The target is the C-terminal domain-containing protein annotated as an activator of Hsp90 ATPase homologue 1/2-like, from candidate-phyla bacteria.

Target sequence: MKSLKQTYIINAPVKEVWKALTDPKYIEGWGAGKCVMDEKEGTNFSLWGESIWGRNTKVVSGKLLIQDWYSDETPKWKSPSIVTFELVEENGNTKLDLTQENIPEKDFQNIFDGWKDYYVGPLKAFVESKN

The starting design is an 88-residue helical minibinder: MRELEEFYERQRERMVRILAGSDEEKREYLLEMARRLFQEAMTGSGEEIYDEIMEYARKEFPEEEFRQLRFILKRMYYRLLAARARAR

The two are predicted to dock like this:
């Protein structure tokens, strides 16, 4: 099992980045629809029509989101990976620290690259275009 | 549009790697459908191609390859739809 860490600087206020993680309209806007998402702790979510699904395990609005993640690409695994988003606002911009733990080794590189291409990269472009 | 073209090319390269051991005619047909998906999703008619390529991939490739192709094609499709919506 492997872990990853990536850091992004997003030229948008932290409240816009938080909405991009938690508001279905924002999520669909940057390209992870069809989705189910609520920023309430303990609720289930899904992205890309249930290609990714899981549960919001900790929520501190505008600061911290921790999720259990399950994926089509790991149907043999009973345990989720654990994804953490930490947000800090710096001079009107947002620093987003992403970690993911408990990643199967065979999927690591695809997951690592996919964060930029399919999730945080599109998310960053979306919120920056609205400013 | 250049950013989306570069994105598409990266997805194509990933699919080529997934299909490296596959029948050449099946691989070429899938890649051509993916190219059409890229072009048609931006114009609002991509759903039929998306359904067609997903069914073809499910039928013609082993389950492991299909799972990886589905992952890429689904994310490509949704990103293209979102980009189209923003352009309007």
């Amino acid at each position: 099992m492997k872990s990853l860490k990536q850091t992004y600087i997003i030229n948008a206020p932290v409240k816009e980045v938080w909405k991009a993680l938690t508001d279905p309209k924002y999520i669909e806007g940057w390209g992870a629809g069809k989705c189910v998402m609520d920023e309430k702790e303990g609720t289930n979510f899904s992205l890309w029509g249930e290609s990714i699904w899981g549960r919001n395990t900790k929520v501190v609005s505008g600061k911290l989101l921790i999720q259990d993640w399950y994926s089509d690409e790991t149907p043999k695994w009973k345990s989720p990976s654990i994804v953490t988003f930490e947000l800090v606002e710096e001079n009107g911009n947002t620093k987003l620290d992403l970690t993911q733990e408990n990643i199967p080794e065979k999927d690591f590189q695809n997951i690592f690259d996919g964060w930029k291409d399919y999730y945080v990269g599109p998310l960053k472009a979306f919120v920056e275009s609205k400013n | 549009m250049r950013e989306l073209e570069e994105f598409y090319e990266r997805q194509r390269e990933r699919m080529v790697r997934i299909l490296a051991g596959s029948d050449e005619e099946k691989r070429e047909y899938l890649l051509e459908m993916a190219r059409r998906l890229f072009q048609e999703a931006m114009t609002g008619s991509g759903e039929e191609i998306y359904d067609e390529i997903m069914e073809y991939a499910r039928k013609e490739f082993p389950e492991e390859e299909f799972r990886q192709l589905r992952f890429i094609l689904k994310r490509m499709y949704y990103r293209l739809l979102a980009a189209r919506a923003r352009a309007r």

The site includes the target's aromatic W30, W48 and Y118 and acidic D72, E73 and D117, faced by binder helices 1 and 4. Structures and binding outcomes are all predictions; nothing was measured. Each mutant adds binder substitutions to the reference, the best design so far, and is compared with it.

## Mutant 1

Problem: What does R14K+E64Q+K74E+A82K do?

Solution: Predicted affinity is much lower. No reliable pose emerges, so contacts cannot explain it. In the reference, binder R14 forms a salt bridge with target D117 and a hydrogen bond with Y118, which lysine may not reproduce.

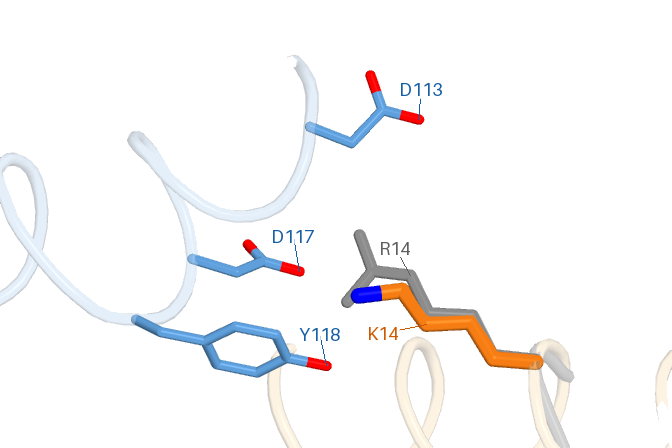
R14K, overlaid on the reference pose, near target D113, D117 and Y118 (old side chain gray, new orange, target blue). In every panel, a dashed line is a polar contact in that particular model; the discussion ignores those that don't recur across predictions.

## Mutant 2

Problem: How does R14H+E60N+Y78G+R79V fare?

Solution: It is expected to reduce affinity sharply. Binder H14 loses the salt bridge to target D117, G78 gives up tyrosine's contacts with target G33, K34 and W48, and V79 trades a hydrogen bond for contact with target Y118. Position 60 lies outside the interface.

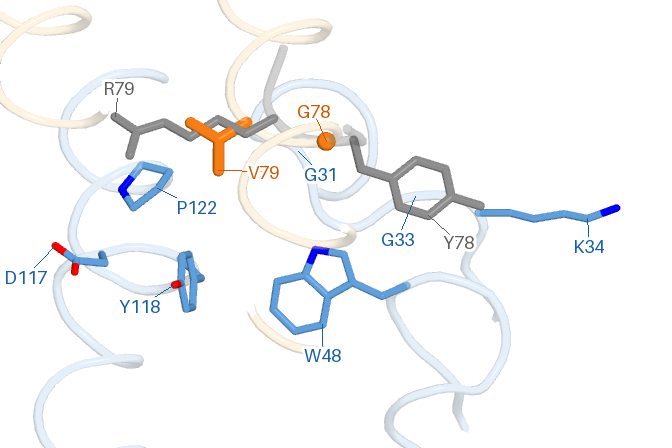
R79V and Y78G near target W48, D117, Y118 and P122.

## Mutant 3

Problem: What follows from Q11R+R67K+R75K+A82Q?

Solution: Predicted affinity falls steeply, and the pose is uncertain. Binder Q11, R67 and R75 had hydrogen-bonded to target D117 and Y118, D72, and S51, respectively, but no single cause can be identified.

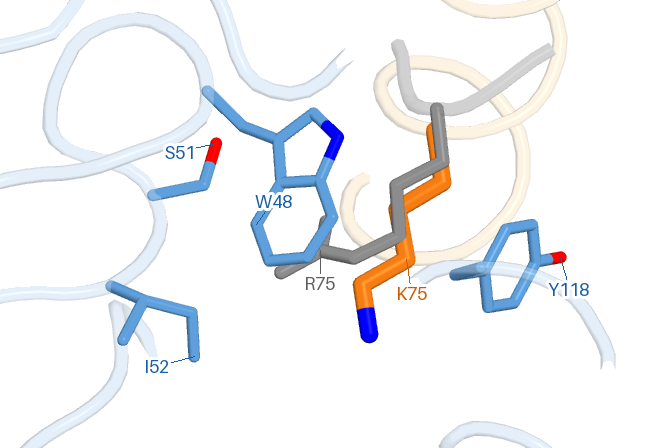
R75K near target W48, S51, I52 and Y118.

## Mutant 4

Problem: How does R10I+Q11R+E64D+K74G compare?

Solution: Predicted affinity is far lower. The binder shifts, and both its salt bridges to target D117, from positions 10 and 14, disappear. Binder G74 only grazes target W48. New bridges to target D72 and E73 apparently cannot compensate.

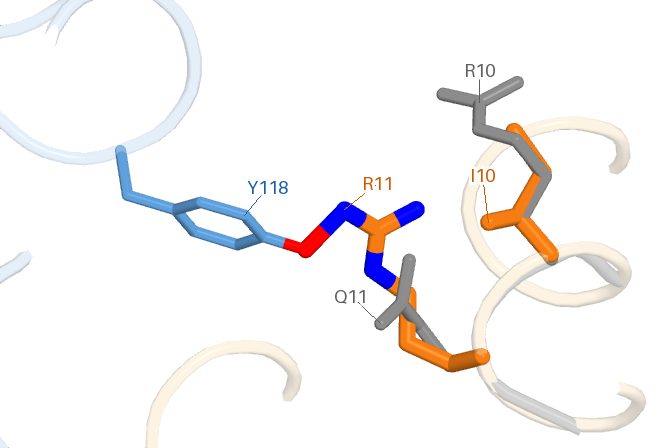
Q11R and R10I near target Y118, with the old binder overlaid on the new pose.

## Mutant 5

Problem: What is the effect of F71L+K74H?

Solution: The pair is expected to reduce affinity. Binder L71 keeps target E73 but loses Y118. H74 still meets target W48, yet binder Y78 loses that ring and R75 its hydrogen bond to target S51.

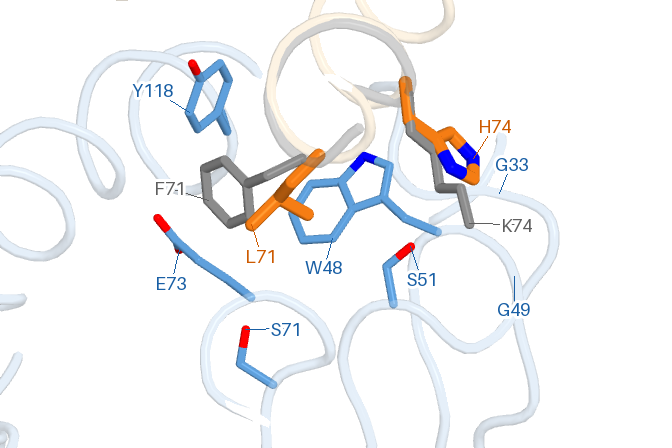
K74H and F71L near target W48, S51, E73 and Y118.

## Mutant 6

Problem: What happens with Q11K+R67Y+K74I+R86F?

Solution: A large drop in affinity is predicted. Binder K11 gains a salt bridge to target D117, but positions 11 and 14 stop hydrogen-bonding to Y118. Binder Y67 and F86 cannot retain the arginines' bonds to the target backbone at D72 and G29.

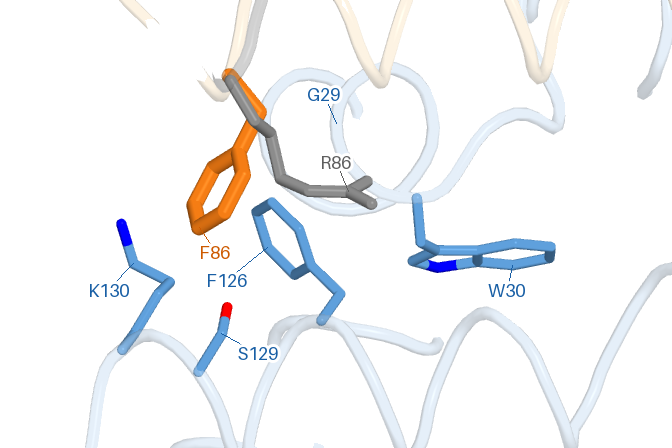
R86F near target G29, W30, F126 and S129.

## Mutant 7

Problem: What does F71L+Y78L do?

Solution: It is expected to enhance affinity and becomes the reference. Binder L78 touches the target more lightly than tyrosine did, while K74 gains hydrogen bonds to target S51 and the W48 backbone. Mutant 5 shared F71L, so retaining the lysine, shrinking position 78, or both probably make the difference.

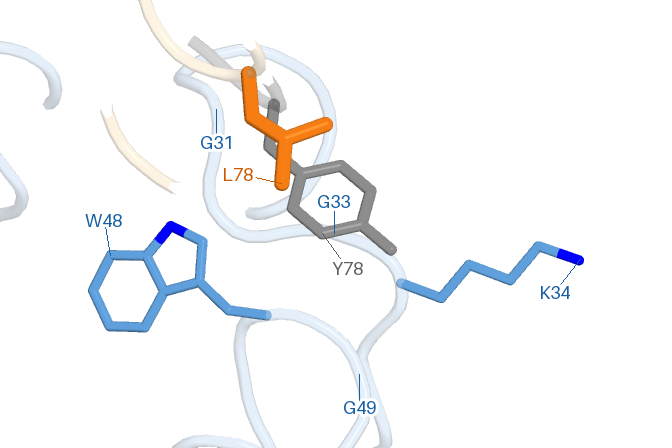
Y78L near target G31, G33, K34 and W48.

## Mutant 8

Problem: How does Q11T+R79V fare?

Solution: Predicted affinity is essentially unchanged, and the reference stays. Both positions lose hydrogen bonds to target D117. However, binder T11 still bonds to target Y118, and V79 nestles against Y118 and P122, perhaps offsetting the loss.

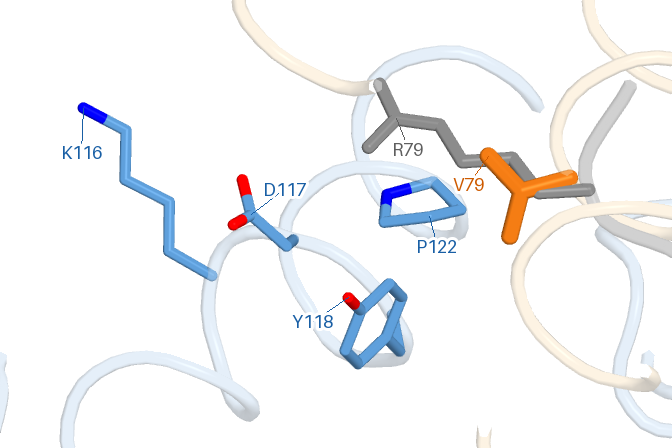
R79V near target K116, D117, Y118 and P122.

## Mutant 9

Problem: What follows from R14H+R79V?

Solution: Predicted affinity is much lower. Binder V79 makes the same contacts as in mutant 8, which points to R14H. Histidine, shorter and mostly uncharged, bonds to target N110 instead of D117 and Y118.

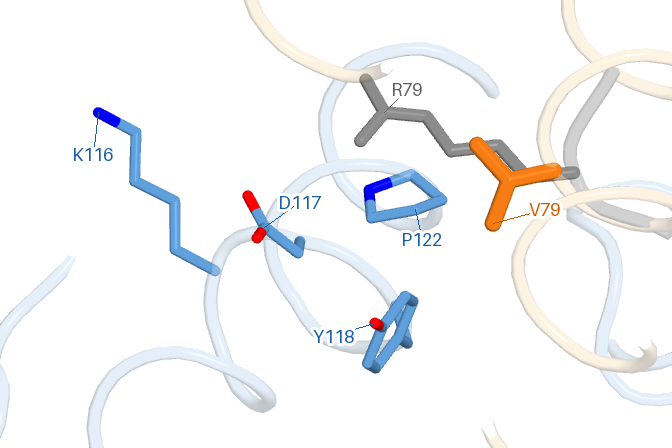
R79V beside target D117, Y118 and P122.

## Mutant 10

Problem: How does R14Y+R75Y compare?

Solution: It is expected to reduce affinity greatly. Binder Y14 hydrogen-bonds to target D117 but offers no positive charge. Y75 keeps contact with target W48 and Y118, while binder R67 approaches the like-charged target K106.

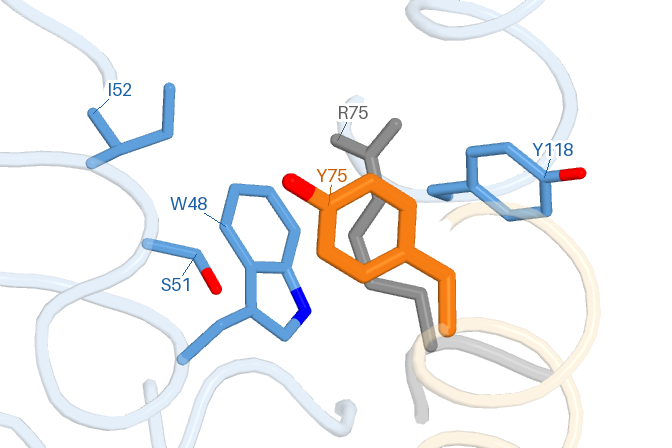
R75Y near target W48, S51, I52 and Y118.

## Mutant 11

Problem: What happens with L78P+R79P?

Solution: Predicted affinity is lower. Neither proline holds a contact, the pose moves, and binder A82 and R86 leave target W30 and F126. Proline lacks a backbone NH and probably distorts helix 4.

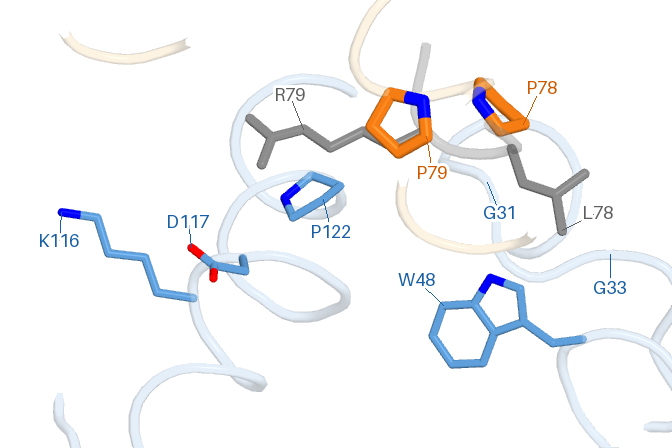
R79P and L78P near target G31, W48, D117 and P122.

## Mutant 12

Problem: What is the effect of F7W+Q11H+R70H+R75W?

Solution: Predicted affinity drops sharply, with no dependable pose to explain why. Binder positions 7, 11 and 75 all bordered target Y118, where new rings might crowd, and R70 had paired with target D72.

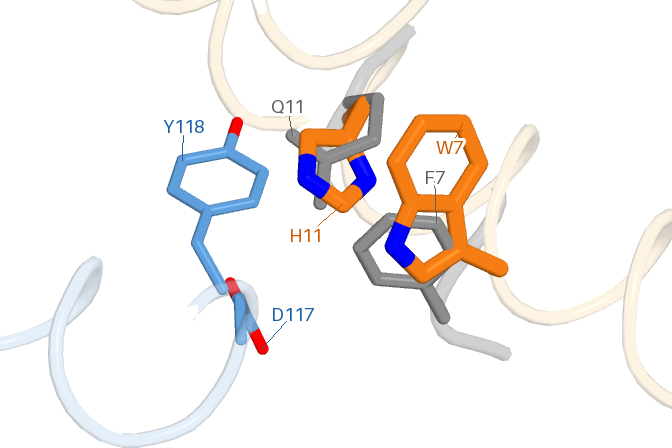
Q11H and F7W near target D117 and Y118.

## Mutant 13

Problem: What does R79P+A82V do?

Solution: The pair is expected to reduce affinity substantially. Binder P79 loses target D117 and P122, and V82 meets target G29 instead of W30. Both residues suit a helix less well than those they replace.

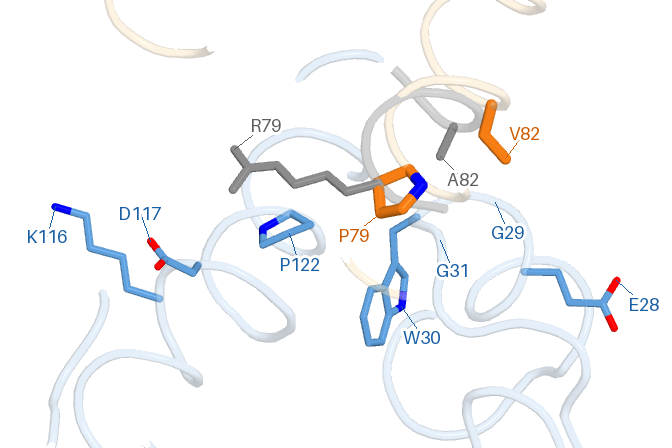
R79P and A82V near target G29, W30, D117 and P122.

## Mutant 14

Problem: How does Q11T+R75M+L78G+R79V fare?

Solution: Predicted affinity is higher, and this becomes the reference. Q11T+R79V was neutral in mutant 8, suggesting that the gain needs R75M, L78G or both. Methionine lies against target W48 and Y118 without burying a charge, and glycine may let helix 4 settle closer. Binder R17 gains a hydrogen bond to target N110, and E64 reaches target P75.

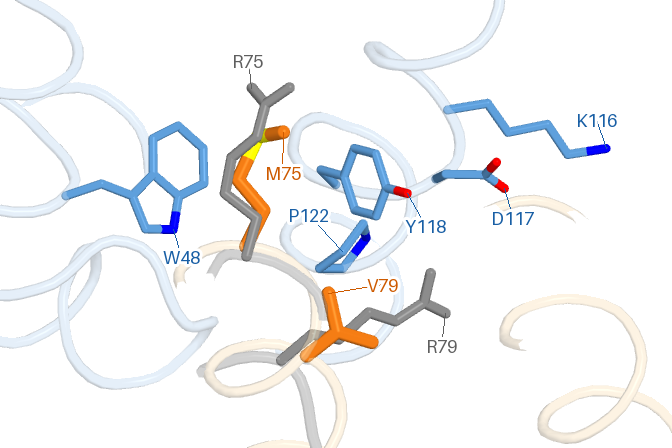
R79V and R75M near target W48, D117, Y118 and P122.

## Mutant 15

Problem: What follows from L71F+G78M?

Solution: Predicted affinity is far lower. Binder L71 had touched target W48, S51, I52, D72 and E73; phenylalanine loses W48 and D72. M78 adds contacts around target G33, but binder E64 leaves target P75 and K76. The added bulk may prop the helix away.

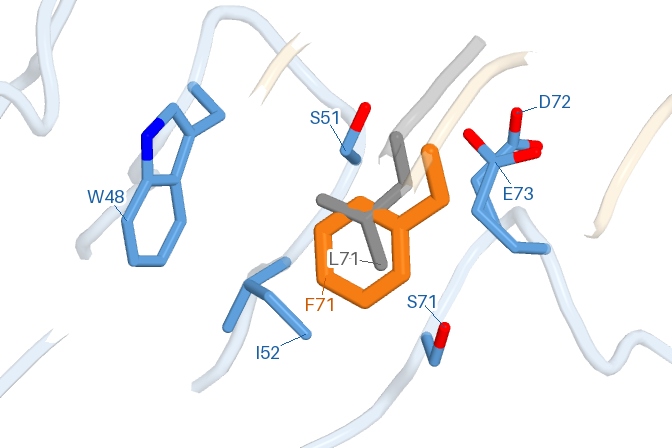
L71F near target W48, S51, I52, D72 and E73.

## Mutant 16

Problem: How does R10M+T11I+R14I+A82E compare?

Solution: A steep loss of affinity is predicted, and the binder cannot be placed reliably. The nonpolar side chains at 10, 11 and 14 cannot make the former salt bridges and hydrogen bonds to target D117 and Y118, a plausible cause.

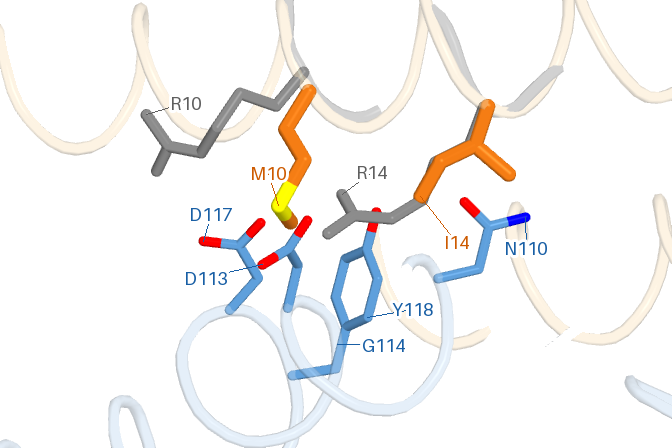
R14I and R10M, overlaid on the reference pose, near target D113, D117 and Y118.

## Mutant 17

Problem: What happens with R14F+E64F?

Solution: It is expected to reduce affinity markedly. Both rings touch the target, but the salt bridges from binder position 14 to target D117 and from 64 to target K76 are gone. Nonpolar contact seems a poor replacement beside these charges.

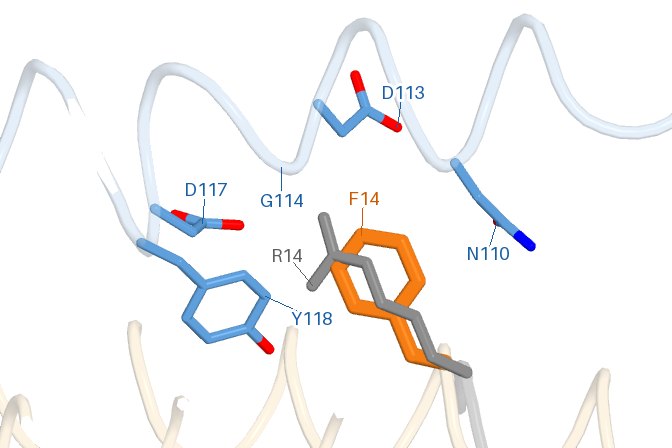
R14F near target N110, D113, D117 and Y118.

## Mutant 18

Problem: What is the effect of E64L+L71F+M75A+R86K?

Solution: Predicted affinity is much lower. Binder L64 loses target P75 and K76, A75 no longer reaches target W48, and K86 loses target A125. Binder F71 gains target Y118 but gives up D72.

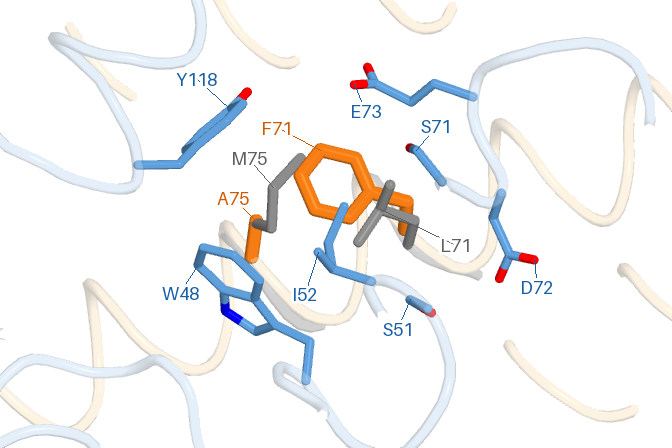
L71F and M75A near target W48, I52, D72 and Y118.

## What the target wants

The best design is mutant 14, carrying Q11T+F71L+R75M+Y78G+R79V relative to the start. Its modelled interface is confident, and its predicted affinity is far higher than the starting design's.

Final sequence: MRELEEFYERTRERMVRILAGSDEEKREYLLEMARRLFQEAMTGSGEEIYDEIMEYARKEFPEEEFRQLRLILKMMYGVLLAARARAR

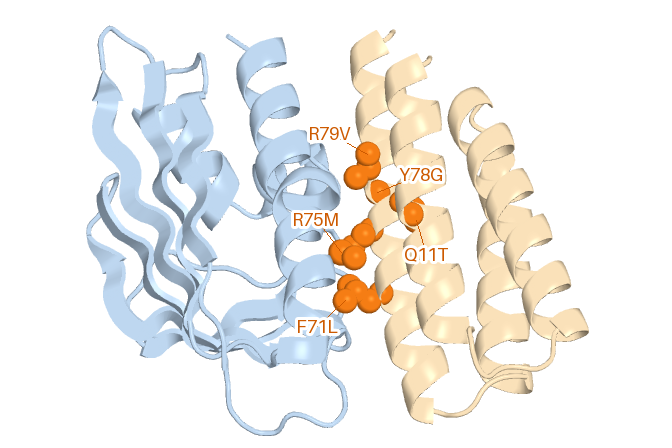
The final complex, target pale blue and binder pale orange, with side chains that differ from the start as orange spheres.

On helix 1, the predictions favor arginines at 10 and 14 to pair with target D117, with F7 and a hydrogen-bonding residue such as T11 against target Y118. Every mutant replacing R14 has much lower predicted affinity, though each also carries other substitutions.

On helix 4, they favor moderately sized nonpolar side chains, L71, M75 and V79, across target W48, I52, Y118 and P122, with little bulk at 78 and 82 beside target W30 and G31. Polar partners surround this patch: binder K74 for target S51 and the W48 backbone, R67 and R70 for target D72, and E64 for target K76.

The predictions disfavor removing these charges, placing proline in helix 4, and restoring bulk at 71 and 78 together.